This site asks a binder to handle both signs of charge and exposed hydrocarbon on one surface. The target, a cupin domain protein annotated as an (S)-ureidoglycine aminohydrolase from Alphaproteobacteria, presents arginines and aliphatic side chains on its strands, acidic residues in its loops, and a polar helical patch. A partner has to cover the nonpolar parts without pressing like charges together.

Target sequence: MNKGLITNFSKNAPVRQVVDDTKNNISGDPLFGRWLHFEDRSGVIRSGVWEANKSVFLDVMDGIVEFCQIIEGEVTIKSLDDGTVQTMKVGDAFVMENGSRMEWTVDNYVKKTFVIVRIAENRD

Starting nanobody (VHH): QVQLVESGGGLVQAGGSLRLSCAASGFTDSIRQWWWYRQAPGKEREWVAAILVRLGDTWYADSVKGRFTISRDNAKNTVYLQMNSLKPEDTAVYYCNVKASIDGFDYESYWGQGTQVTVSA

Structure prediction before any mutation:
């Protein structure tokens, strides 16, 4: 029986992972940084911090829902469903629902917090 | 082990049609996404079309919308790219790409060897 824990992203940061996103890269730097602060025991939820340098890349929410809040820099996101374009700046928070298909443009740099949840259909 | 086998490429006149196939075998993890990419000589590889296995959603690059259709046959573990109204600009090596789930969050990406499509004026 585990106690309820509180994970503070500002303390005891995990090792920064390099995430090689070449498979989705359109241009620029395909190497992202990720600090994976939290994974639940059931493998349903991940949360942490993520960063990217100048790049353009594809992003698809396939069996997951993702919450993001920009904490540094900015990113422009184009919906591949309807072509709408939004620029997300520090303090902006958004949710990418399952099935969302996007093109991200990072002109300089972006850092965000995130929570990713696997939907019920994406669970073994 | 894991194999992706593309077929259906060839030489065709502008305005013509081709249907590409990509058959997958040897996967132990669930295939989640099928992609078609292409690479013309001297250019970078670019995405063309994709289909999500679970939801069936499809999307296309602007340059091919209305002309190309991606579809799949779950029973045969195969994806197709129907290419209509072909233009010389569609000349490229076409690659099948599969994203298979590692842990439900991250995916491993697999590539076929490609099939040549040549569209003559």

Numbering is sequential along each chain, with no antibody scheme. Nothing is measured in a lab: structures are computed, and each effect is called from how a prediction model rates the interface. Each round modifies the template, the best design so far, and is compared with it.

## Round 1

D106→R, in CDR3, is predicted to weaken binding. Binder D106 forms salt bridges with target R34 and R46. The variant cannot be placed with confidence, but a positive side chain facing these arginines would plausibly turn attraction into repulsion.

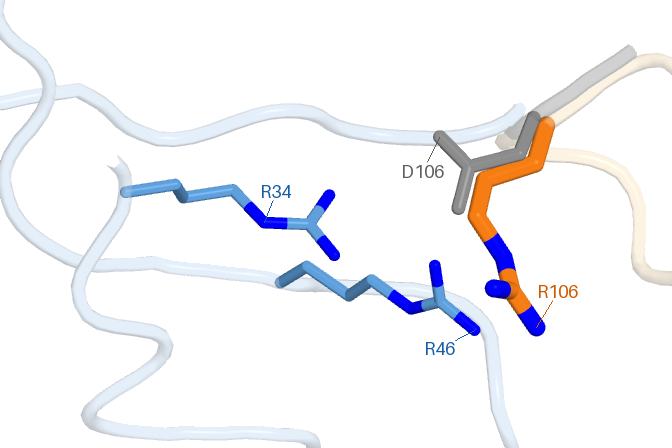
D106→R beside target R34 and R46, with the old side chain gray, the new one orange and target residues blue. Dashes in these pictures mark polar contacts in a single prediction; the text follows the consensus of the predictions, so the two can differ.

## Round 2

For Y107→R, also in CDR3, the predicted effect is negative. Binder Y107 hydrogen-bonds to the backbone of target D62. Arginine might seem suited to an acidic neighbor, yet no reliable pose emerges. The ring's shape and hydrogen bond may matter more than charge.

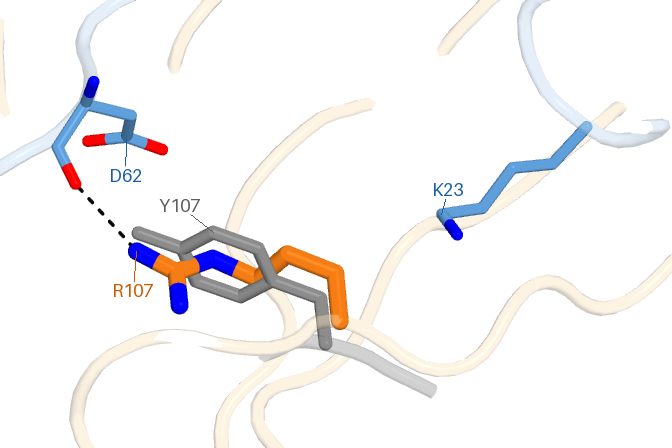
Y107→R with target K23 and D62.

## Round 3

G104→L, in CDR3, is expected to reduce affinity. The backbone of binder G104 hydrogen-bonds to target N122, and the variant's pose is uncertain. Glycine allows backbone angles that leucine disfavors, so the loop's shape may suffer.

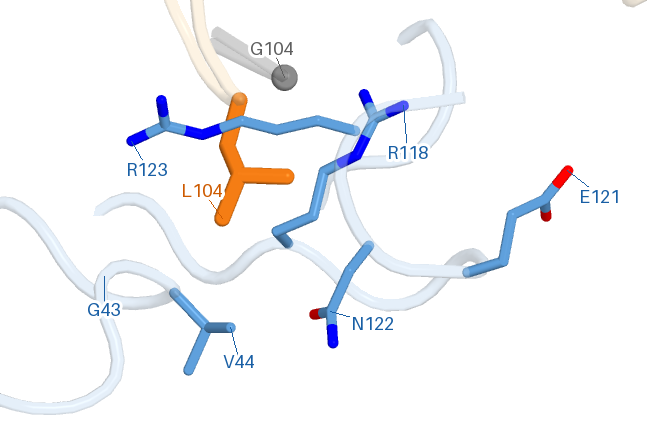
G104→L with target G43, V44, R118, E121, N122 and R123.

## Round 4

The CDR3 pair D106→G/Y107→K has a negative predicted effect. It removes both the carboxylate that pairs with target R34 and R46 and the tyrosine that bonds to the target D62 backbone. No dependable pose results, and neither substitution can be blamed separately.

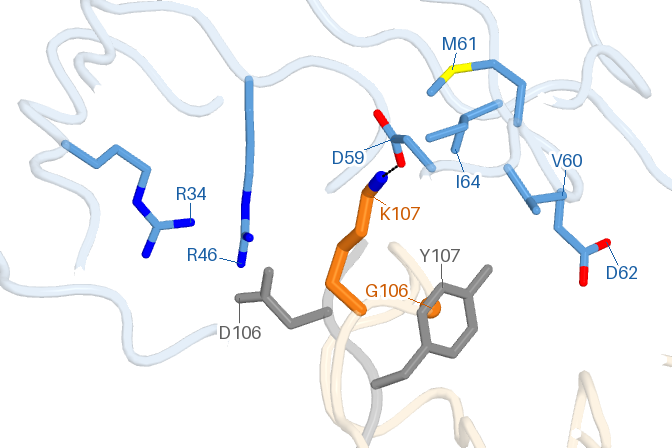
D106→G/Y107→K with target R34, R46, D59, V60, M61, D62 and I64.

## Round 5

D103→E, in CDR3, is predicted to weaken binding. Binder D103 forms a salt bridge with target R46. Glutamate keeps the charge and adds only a methylene, yet the model cannot settle on a pose, suggesting that reach matters too. The starting design remains the template.

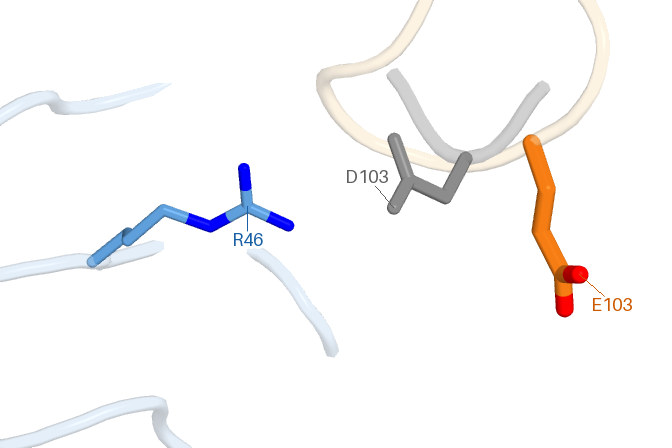
D103→E with target R46.

## Round 6

T58→S, in CDR2, is expected to enhance affinity greatly. Both residues hydrogen-bond through their backbone to target R101, while binder R54 stops packing against target E121. These contacts do not explain the gain from removing a methyl group. S58 enters the template.

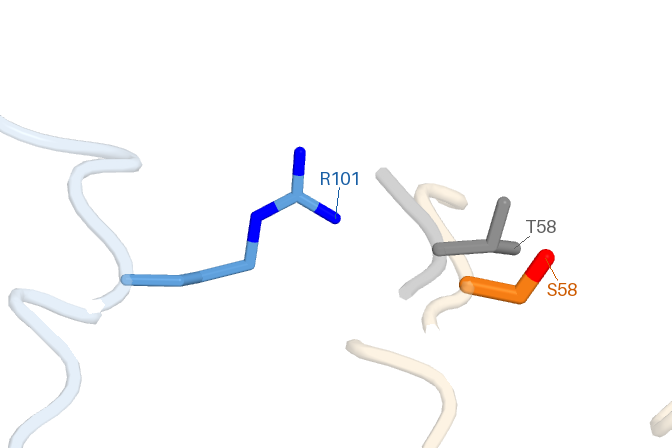
T58→S with target R101.

## Round 7

The predicted effect of S30→R, in CDR1, is positive. Neither residue holds a steady contact with the target, so any benefit is presumably indirect. Elsewhere, binder W35 packs against target N24, binder Y37 hydrogen-bonds to it, and binder R54 gains a hydrogen bond to target N122. R30 is carried forward.

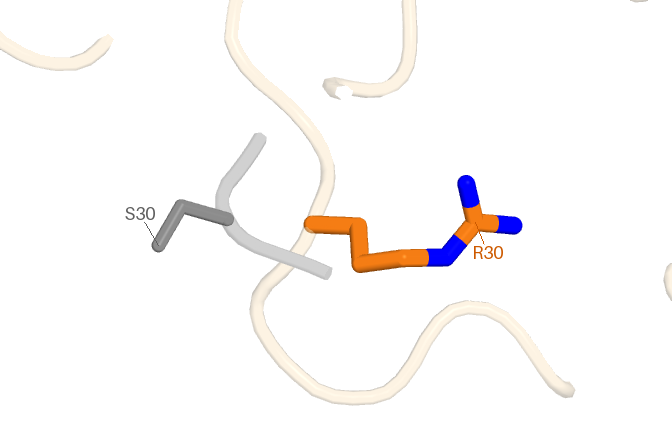
S30→R, with no target residue close enough to be drawn.

## Round 8

R32→G, in CDR1, is expected to reduce affinity. Binder R32 formed a salt bridge with target D62 in the starting design, but in this template it only grazes that residue, as does glycine. Binder W35 and Y37 lose their contacts with target N24, though others appear, including W35 against target V60. The local contacts explain little; losing positive charge near an acidic loop may contribute.

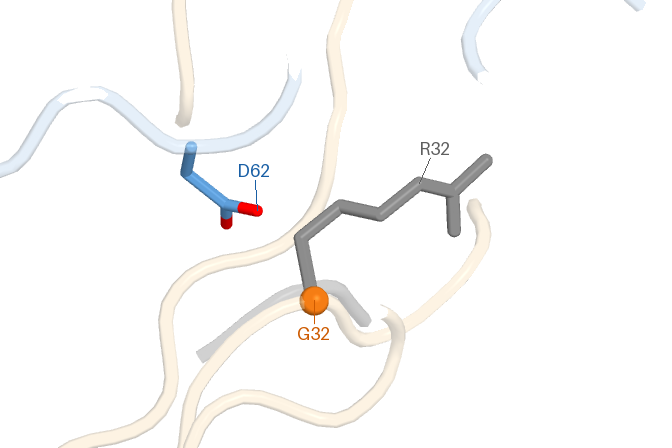
R32→G with target D62.

## Round 9

Q33→E, in CDR1, is predicted to weaken binding sharply. The amide of binder Q33 hydrogen-bonds to target D62. Glutamate is nearly the same shape, but replaces a hydrogen-bond donor with negative charge close to that aspartate, making repulsion the likely cause. Binder W35 and Y37 also let go of target N24.

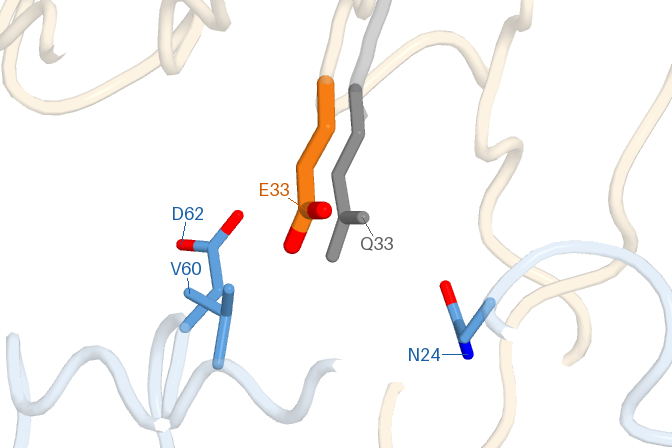
Q33→E with target N24, V60 and D62.

## Round 10

R54→V, in CDR2, has a negative predicted effect. Binder R54 hydrogen-bonds to target N122, whereas valine makes no lasting contact, probably because it is short and nonpolar. Binder R32 regains its salt bridge and hydrogen bond with target D62, but this does not compensate.

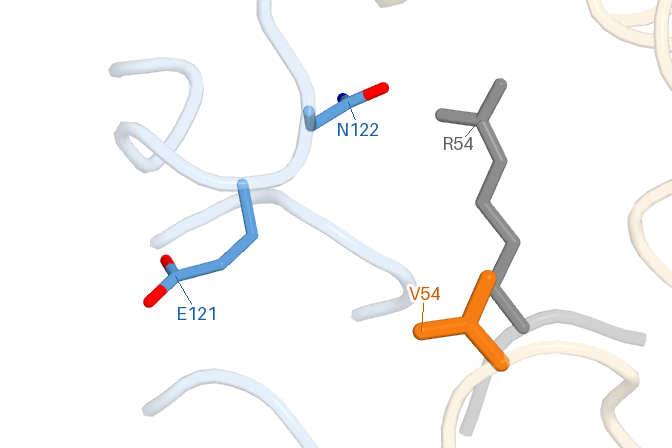
R54→V with target E121 and N122.

## Round 11

D57→S/K99→R, spanning CDR2 and CDR3, is predicted to strengthen binding. Binder position 57 has no steady target contact before or after. Binder K99 hydrogen-bonds to target N24, and R99 keeps that bond while packing against target K23. Binder L55 gains packing on target N98, while binder W35 and Y37 lose target N24.

Arginine's broader tip may suit the helical patch, or removing an acid may help, but the contributions cannot be separated. Both substitutions join the template.

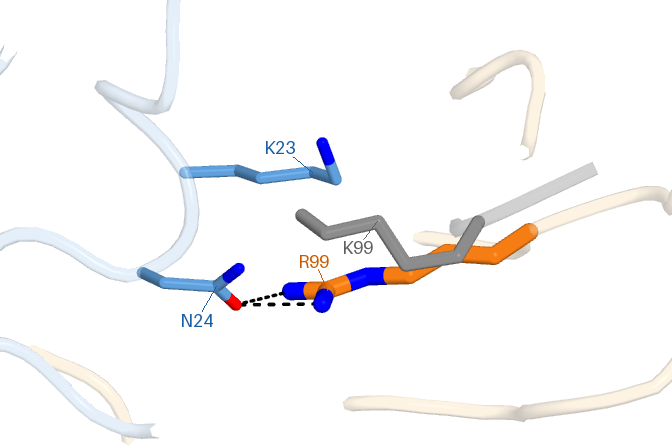
K99→R with target K23 and N24.

## Round 12

For F105→D, in CDR3, the predicted effect is strongly negative. The ring of binder F105 lies against target G43, V44, I45, R46, I116 and R118. Aspartate retains packing on I116 and forms a salt bridge with R46, but binder D103 loses its own bridge to that arginine. A broad nonpolar contact appears to be sacrificed for an ion pair that merely replaces another.

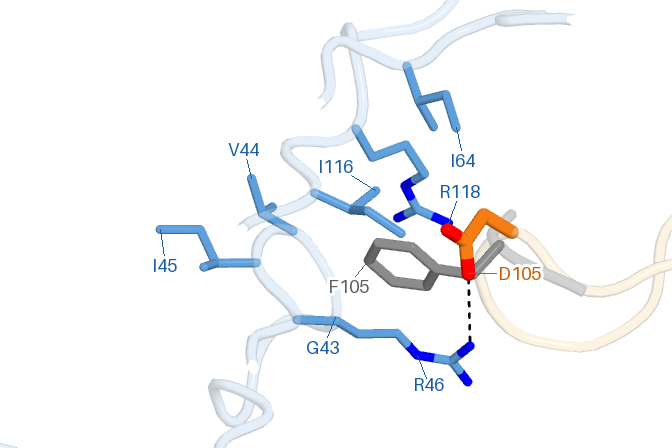
F105→D with target G43, V44, I45, R46, I64, I116 and R118.

## Round 13

L52→F, in CDR2, leaves predicted affinity about the same. Binder L52 packs against target V60 and D62, and phenylalanine keeps only V60. Binder L55 moves from target N98 to D62 and G99, while binder W59 loses target V60. The larger hydrophobe seems to redistribute packing without improving it, and the template keeps L52.

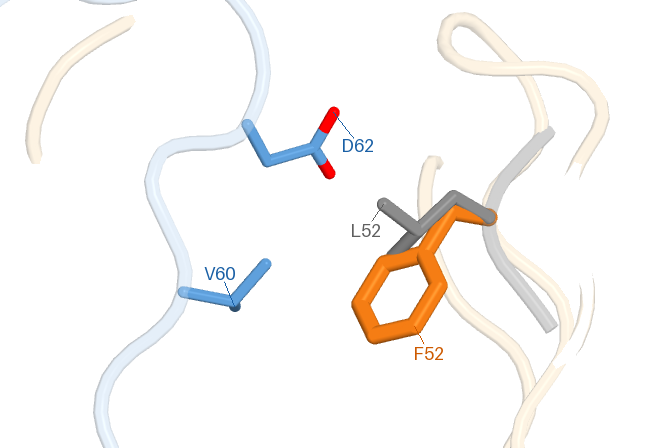
L52→F with target V60 and D62.

## Round 14

R99→P, in CDR3, is expected to reduce affinity substantially. Proline gives up the contacts with target K23 and N24 and packs on target V60 in a shifted pose. Binder Q33 loses target D62, Y37 loses target K23, and W47 loses target L58, although new packing forms elsewhere. Proline lacks the polar reach of lysine and arginine and constrains the backbone; either could unseat the interface.

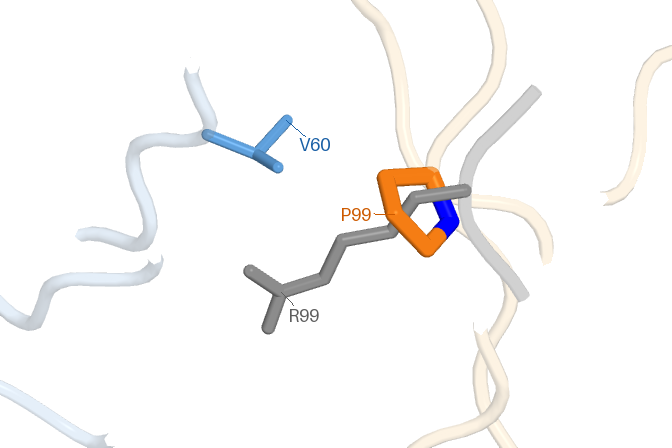
R99→P with target V60, showing the old binder laid onto the new pose.

## Round 15

R32→G, now on the updated template, is predicted to weaken binding. Here binder R32 forms a salt bridge with target D124, while glycine only brushes target D62. Binder R54 also loses its bonds to target D124 and the E121 backbone, and ends up near the like charge of target R118. Together with round 8, this suggests that R32 helps through its charge near the acidic loops, whichever partner it takes.

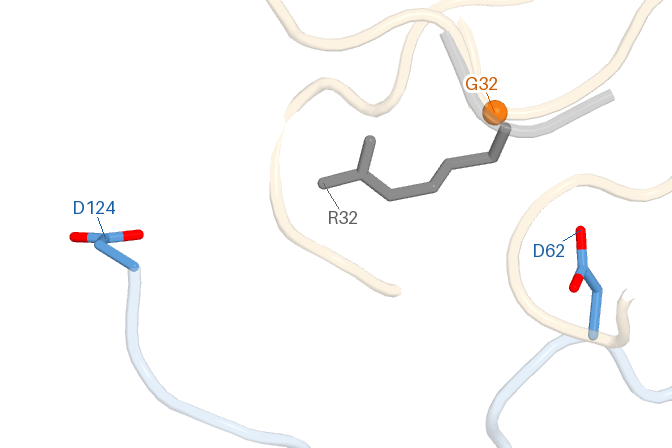
R32→G with target D62 and D124.

## Round 16

A large negative effect is predicted for F105→V in CDR3. Of the surface covered by the binder's ring, valine reaches only target R46. Binder R54 also trades its bonds to target E121 and D124 for other contacts. Since both a small acid and a small hydrophobe fare badly here, the ring's size and flat shape probably matter, beyond hydrophobicity alone.

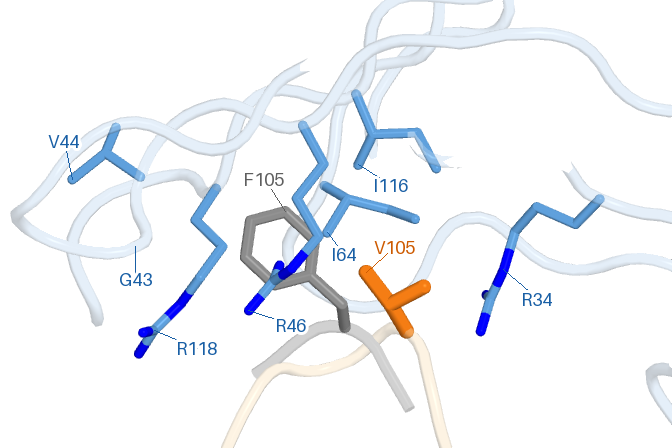
F105→V with target R34, G43, V44, R46, I64, I116 and R118.

## Round 17

G104→L, repeated in CDR3 of the current template, is expected to reduce affinity severely. This time a pose is available: leucine packs on target G43 and V44, and its backbone bonds to target R118 instead of N122. Binder R54 gains a salt bridge with target E121 but loses target D124 and the E121 backbone. As in round 3, leucine may disturb a loop shape that glycine permits, and the added packing does not repay that cost.

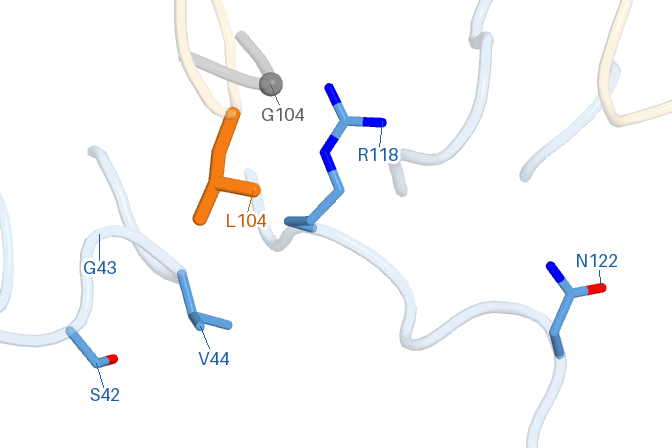
G104→L with target S42, G43, V44, R118 and N122.

## What the target wants

The best design overall is the template from round 11, carrying S30→R/D57→S/T58→S/K99→R. Its interface is confidently modelled, and it is predicted to bind far more strongly than the start.

Final sequence: QVQLVESGGGLVQAGGSLRLSCAASGFTDRIRQWWWYRQAPGKEREWVAAILVRLGSSWYADSVKGRFTISRDNAKNTVYLQMNSLKPEDTAVYYCNVRASIDGFDYESYWGQGTQVTVSA

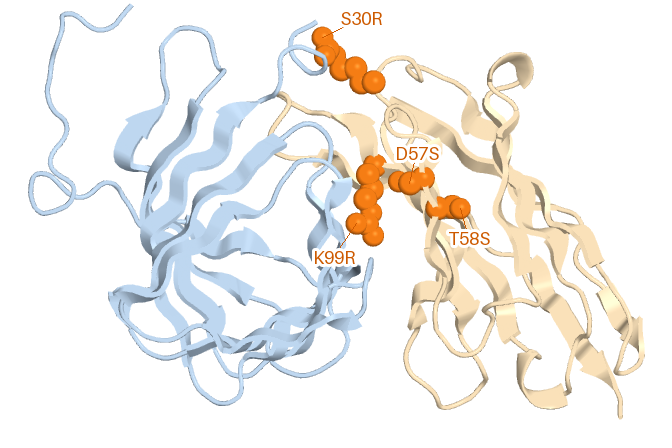
The final complex, with the target pale blue, the binder pale orange and side chains that differ from the start as orange spheres.

The predictions favor keeping the CDR3 stretch from 103 to 107 intact. Binder D103 and D106 supply short acidic side chains for target R46, with D106 also reaching R34. G104 keeps its backbone bond to target N122, F105 spreads a large ring from target G43 through R46 to I116 and R118, and Y107 bonds to the target D62 backbone.

Around the target's acidic loops, the predictions favor donors and positive charge: binder Q33 at target D62, and binder R32 and R54 toward target D124. A long basic residue at binder position 99 suits target K23 and N24, and leucine or phenylalanine at 52 covers target V60. Binder W35 and W47 on target L58, W59 on target V60 and R101, and Y37 at target K23 complete the main contacts but remain untested. Serine at binder position 58 and arginine at 30 are favored for reasons the contacts leave open, and S57 is supported only alongside R99.

The predictions disfavor like charges facing each other, a smaller residue at binder position 105, bulk at 104, a longer acid at 103, a basic residue at 107, proline at 99, and trimming the arginines at 32 and 54.